Sequence determinants of a minibinder directed against HPr

The surface covered by the binder was a mostly helical patch on HPr, the phosphocarrier protein of the phosphotransferase system, from Thermosulfurimonas. It combined exposed aliphatic side chains with basic residues and accessible backbone groups. All structures and binding effects described here were computed, and none was measured.

Target sequence: MKIEEEIEIKGRLGLHARPAAKLAKALNGLKAQVLIGRGEKLVDARSILDVLTLAASAGTRLRIVAEGEEAEKALNEIKRVLEAYA

Starting sequence of the 80-residue binder: SPEFESLARLVAKYPPRIRRRINDLAARVVDKYPDAGPEELDRILIIERDVAIERFAAEGEAPREAVEAMKRRRARRAAQ

Computed backbone of the complex, before any changes:
């Protein structure tokens, strides 16, 4: 199963270290590979430091690609985490 | 930031087991400083990376490039 979705970063401080760490934690143990990115750059959503390289400020539209048995659950967890920092 | 891009490239050279330990360290730093803002967390993450590289080198698990980069950085600091 493969799902792609675009999500806008709404938190004023952007996708900084705190939400990046929460993303990695939320995806831990899920049976899906998850990439997140902008423009031509996609990185492993479980990698806190790689996610920080996206430099996603408020208003940035991120592309999320989830693939695997739990792809839908992974996408929902990402939405939950990003909404908590909106 | 160029510092996080440089860090991400360095971390990518580690074996998967060590990359997970570095990621866990980053998560622990975030949890340890709940009141720190983004810029302060970035500084702390960079410092903790250097400490982790020294520890991994002592364990014999640091990649050659990471050990050599650390030695060059220490030599530059000592010369200043």
């Amino acid at each position: 199963m493969k799902i792609e979705e675009e999500i806008e970063i709404k938190g004023r401080l952007g996708l900084h270290a705190r939400p990046a760490a929460k993303l990695a934690k939320a995806l831990n143990g899920l049976k899906a590979q998850v990439l997140i990115g902008r423009g031509e750059k996609l990185v492993d959503a479980r990698s806190i430091l790689d996610v920080l390289t996206l430099a996603a400020s408020a208003g940035t539209r991120l592309r999320i690609v989830a693939e695997g048995e739990e792809a839908e659950k992974a996408l929902n967890e990402i939405k939950r985490v990003l909404e908590a920092y909106a | 930031s160029p510092e996080f891009e440089s860090l991400a490239r360095l971390v990518a050279k580690y074996p998967p087991r060590i990359r997970r330990r570095i990621n866990d360290l980053a998560a622990r730093v975030v949890d340890k400083y709940p009141d720190a803002g983004p810029e302060e967390l970035d500084r702390i993450l960079i410092i903790e990376r250097d400490v982790a590289i020294e520890r991994f080198a002592a364990e014999g698990e640091a990649p050659r490039e990471a050990v050599e980069a650390m030695k060059r950085r220490r030599a530059r600091r000592a010369a200043q």

In the starting model, F4, E5 and L7 of binder helix 1 covered target L49, L52 and T53. In helix 2, N23 and A26 met target I48, while V30 lay against target A17, R18 and A21. The following loop hydrogen-bonded to target R18, and P38 and L41 of helix 3 rested on the target segment from H16 to R18. Each round mutated the best design so far, termed the parent sequence, and was compared with it. All mutations were in the binder.

1. The combination of A8I and N23Y was predicted to bind far more weakly. In the parent sequence, A8 of helix 1 only grazed target L49, D50 and T53, whereas N23 hydrogen-bonded to the backbone of target R46 and I48. The mutant could not be placed reliably on HPr. Crowding or lost hydrogen bonds were plausible causes, but this round could not separate the two mutations.

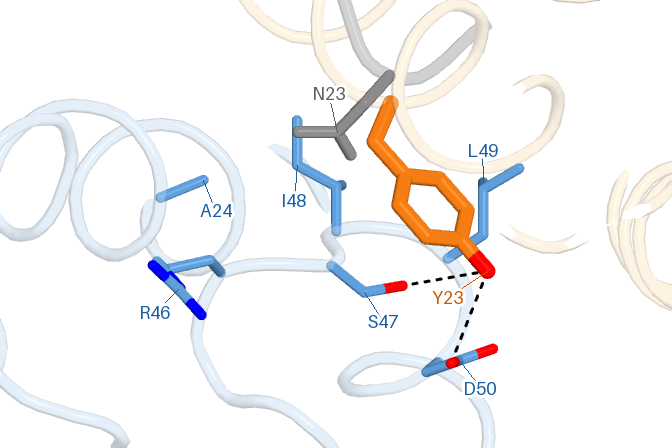
N23Y beside target R46, S47 and I48, with the old side chain in gray, the new one in orange and target residues in blue. These views use one predicted model apiece and draw its polar contacts as dashes; the discussion ignores those that don't recur across predictions.

2. With Y33D, the design was predicted to bind more weakly. Loop residue Y33 had hydrogen-bonded to target R18 through its backbone, and the mutant gave no dependable binding geometry. Because aspartate retains the same backbone groups, the effect may have been indirect, with the aromatic ring helping to shape the loop.

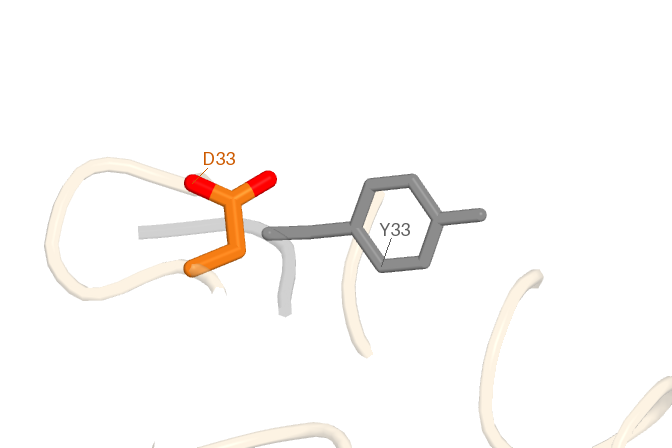
The Y33D site, with no target residue near enough to be drawn.

3. A27M left predicted binding essentially unchanged and was not retained. The alanine in helix 2 had scarcely reached target A21 and I48. Methionine lay against target K25 and I48, and binder D31 gained a salt bridge to that lysine, but these additional contacts brought no net benefit.

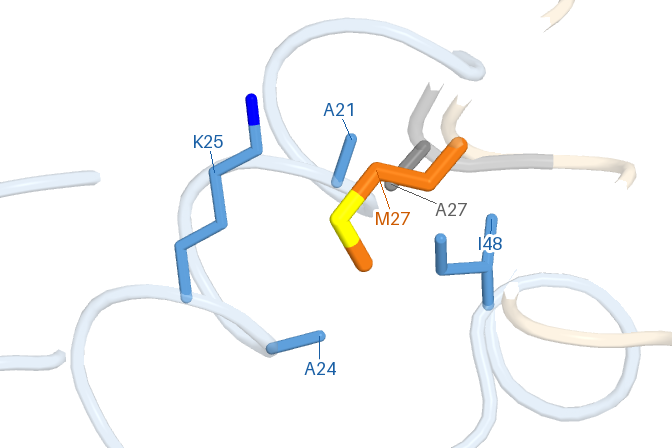
A27M with target A21, A24, K25 and I48.

4. The E5D variant was predicted to bind about as tightly as the parent sequence, which was kept. Shortening this acidic side chain in helix 1 reduced its packing against target T53 to a marginal contact, suggesting that the packing contributed little.

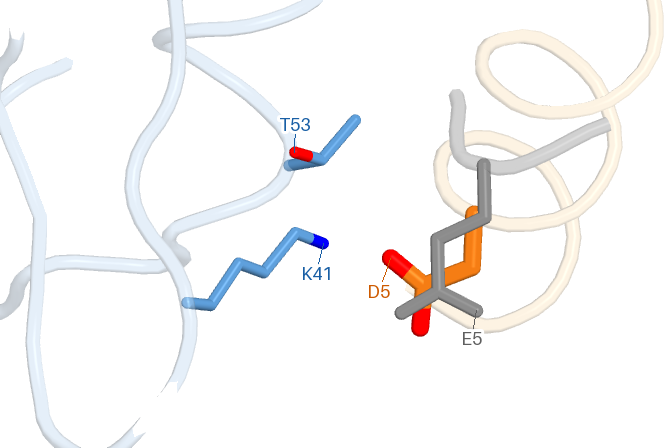
E5D with target K41 and T53.

5. Y14F yielded a design predicted to bind more tightly, and it became the parent sequence. Neither residue at this loop position made a persistent contact with HPr, but binder A8, V11 and R49 now packed against target L49. Removing the hydroxyl may have adjusted how the binder's helices settled around that leucine.

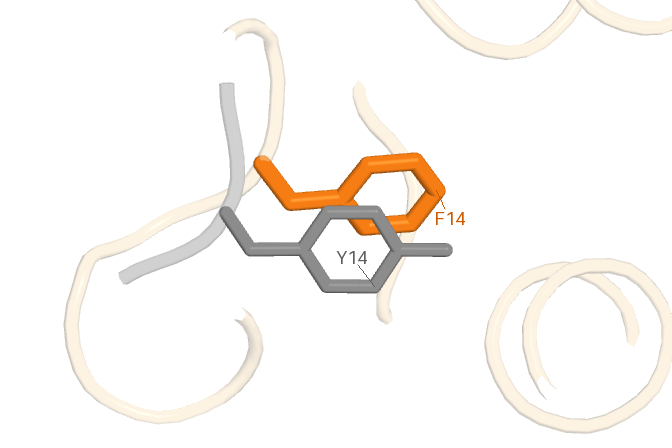
The Y14F site, with no target residue near enough to be drawn.

6. On introduction of A26P, the binder was predicted to bind much more weakly. A26 had rested against target I48, and no reliable complex was obtained with proline. Lacking an amide hydrogen and restricting the backbone, proline probably distorted helix 2 where it crossed the target.

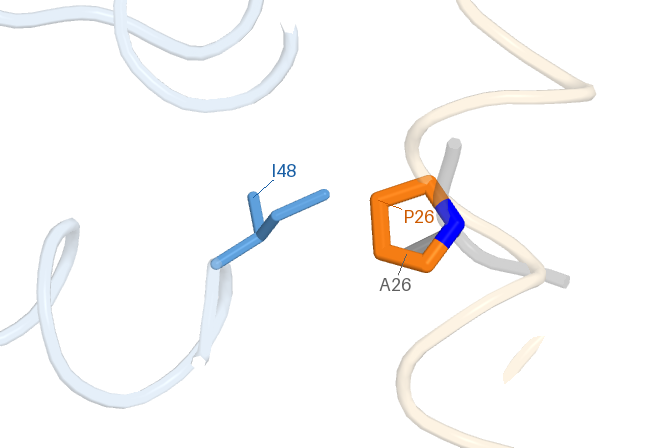
A26P with target I48.

7. The V30Y mutant was predicted to bind far more weakly. Valine had fitted against target A17, R18 and A21 while its backbone hydrogen-bonded to the arginine. The mutant's position on HPr was uncertain, and a likely explanation was that tyrosine was too large for this close approach between helices.

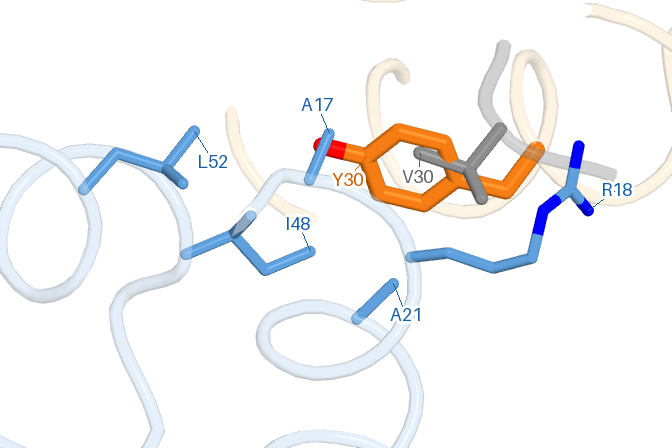
V30Y with target A17, R18, A21, I48 and L52.

8. P34V made no appreciable difference to predicted binding and was set aside. Valine preserved the loop's backbone hydrogen bond to target R18, although binder P38 lost contact with target H16. The bond evidently did not require the proline ring.

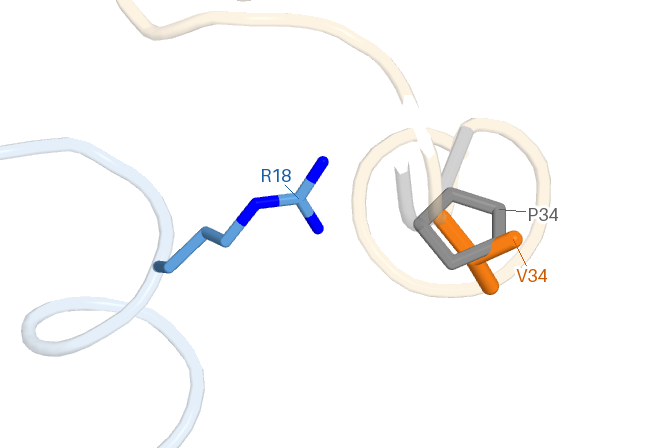
P34V with target R18.

9. Together, A27L and E59N gave a design predicted to bind more tightly, and both entered the parent sequence. Where alanine had only brushed target I48, leucine packed against target A21, A24 and I48. Binder D31 gained a salt bridge to target K25, while binder V30 lost contact with target A17. Position 59, in helix 3, had no consistent target contact before or after. Leucine's fit to the nonpolar patch was the more obvious explanation, but its effect was not isolated, and the same salt bridge had accompanied A27M without benefit.

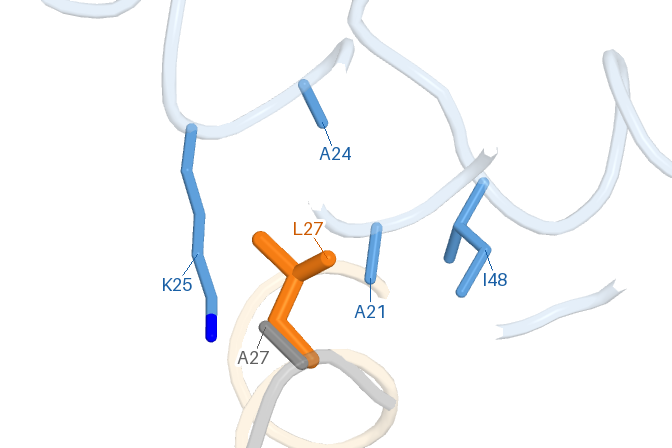
A27L with target A21, A24, K25 and I48.

10. With A8I as the only mutation, the design was predicted to bind far more weakly. Alanine's glancing contacts with target L49, D50 and T53 gave way to packing against L49 and T53, and binder E5 lost its contact with the threonine. The bulkier, β-branched residue may have prevented helix 1 from seating closely. A8I could therefore have contributed to the result of round 1, although the parent sequence differed.

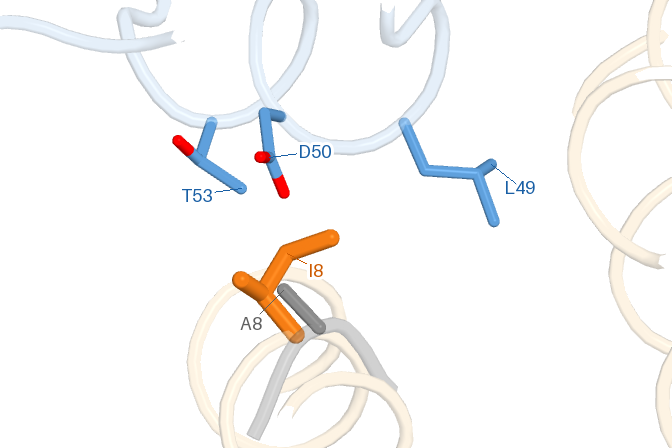
A8I with target L49, D50 and T53.

11. The double mutant carrying L7F and V30I was predicted to bind much more weakly. Phenylalanine kept the contact with target L49, and isoleucine added target A17 and I48 to the contacts of valine. Binder L27 meanwhile shifted from target A24 to K25. The contacts alone did not explain the loss, although either larger residue might have strained an already close fit.

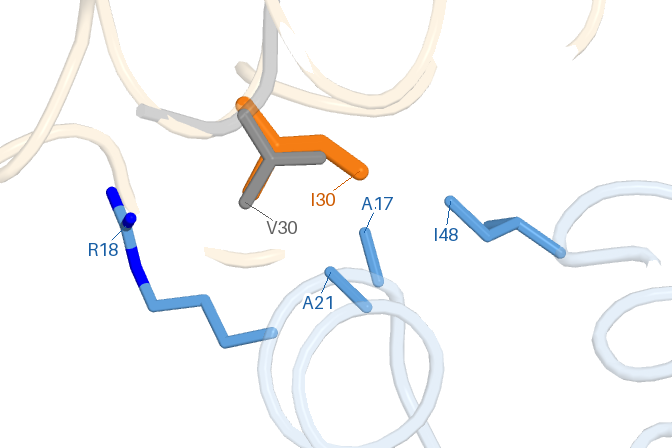
V30I with target A17, R18, A21 and I48.

12. Predicted binding was much the same after E5T, which was not carried forward. In this parent sequence, E5 formed a salt bridge with target K41 and lay against target T53, whereas threonine only skimmed T53. The salt bridge thus appeared dispensable, as is common for ion pairs exposed to water.

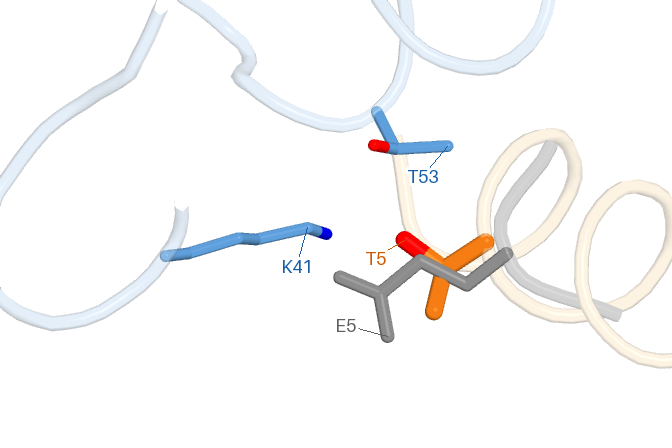
E5T with target K41 and T53.

13. When N23T was paired with P38S, the design was predicted to bind far more weakly. Threonine lost the hydrogen bonds to the backbone of target R46 and I48, keeping only a faint contact with R46. In helix 3, proline's packing against target L13 was replaced by serine's slight contact with target H16. Either loss could have been responsible.

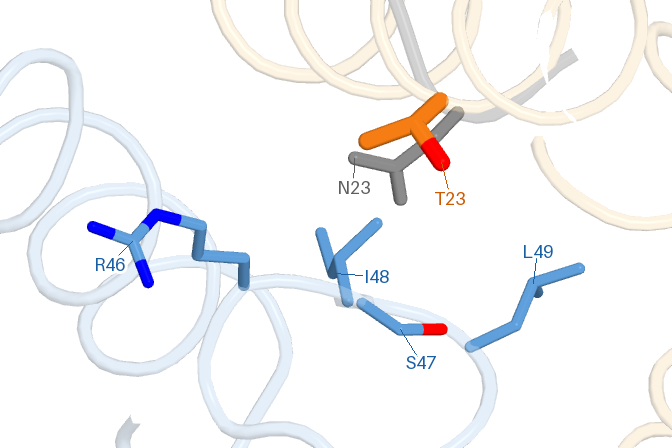
N23T with target R46, S47, I48 and L49.

14. A variant with S1Y and E5T was predicted to bind much more weakly. The N-terminal serine had no lasting target contact, but tyrosine lay against target A55, while threonine again gave up the salt bridge to target K41. Since E5T alone had been neutral in the same parent sequence, the result implicated S1Y, alone or in combination. Its new contact offered no clear reason.

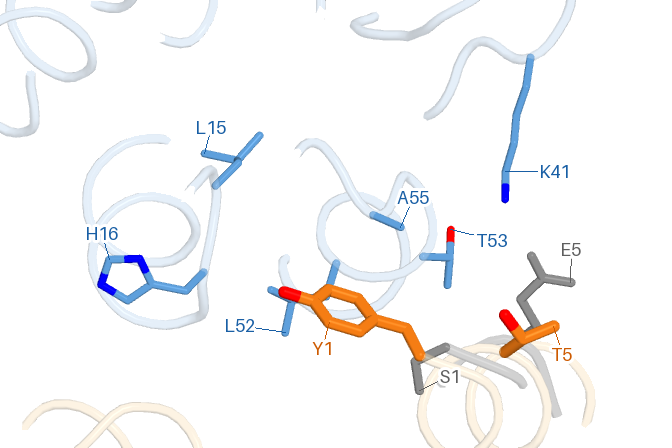
S1Y and E5T with target residues including K41, T53 and A55.

15. The single mutant N23S was predicted to bind far more weakly. Serine only grazed target R46, S47 and I48, and the hydrogen bonds to the target backbone were lost. Asparagine's amide, both a donor and an acceptor, probably bridged groups that a shorter hydroxyl side chain could not, consistent with the threonine of round 13.

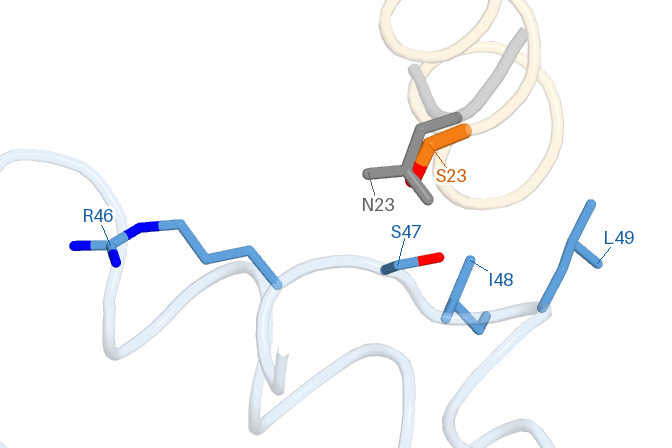
N23S with target R46, S47, I48 and L49.

16. With R49Y, the design was predicted to bind far more tightly, and the mutation was adopted. In the current parent sequence, this arginine in helix 3 made no stable contact with HPr. Tyrosine packed against target L49, although binder L27 lost contact with target A24. The aromatic ring probably extended the nonpolar enclosure that helix 1 already provided for the target leucine.

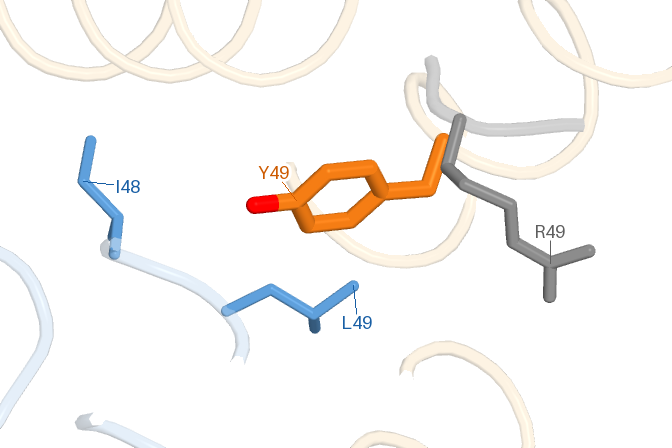
R49Y with target I48 and L49.

The best design overall carried Y14F, A27L, R49Y and E59N. It was predicted to bind far more tightly than the starting design, and its interface was modelled with confidence.

Final sequence: SPEFESLARLVAKFPPRIRRRINDLALRVVDKYPDAGPEELDRILIIEYDVAIERFAANGEAPREAVEAMKRRRARRAAQ

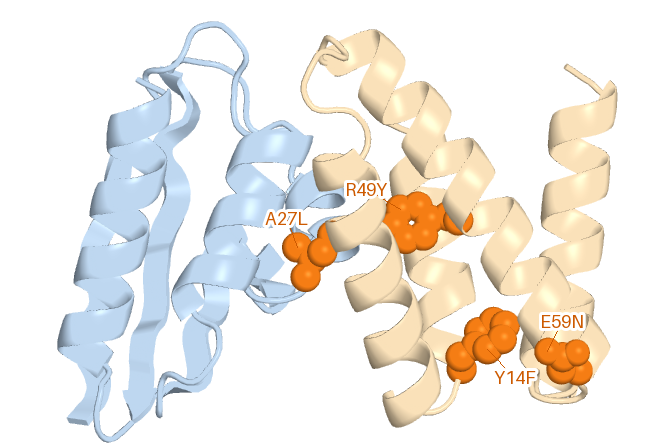
The final complex, with the target in pale blue, the binder in pale orange and side chains that differ from the start as orange spheres.

Taken together, the predictions favored a binder that enclosed target L49 with nonpolar and aromatic side chains, here F4, L7, A8, V11 and Y49, apparently assisted indirectly by binder F14. In helix 2, they favored asparagine at 23 for hydrogen bonding to the backbone of target R46 and I48, alanine at 26, and a compact valine at 30. Binder L27, introduced together with N59, covered target A21, K25 and I48. Target R18 was held by the backbone of binder V30, Y33, P34 and A36, with P38 and L41 packing alongside. Binder positions 5 and 34 tolerated the substitutions tried.

The predictions disfavored isoleucine at binder position 8, serine at 23, proline at 26, tyrosine at 30, aspartate at 33 and probably tyrosine at 1, as well as the joint enlargement of residues 7 and 30. Added bulk tended to improve predicted binding where it reached incompletely covered nonpolar surface, and to impair it where the fit appeared already close.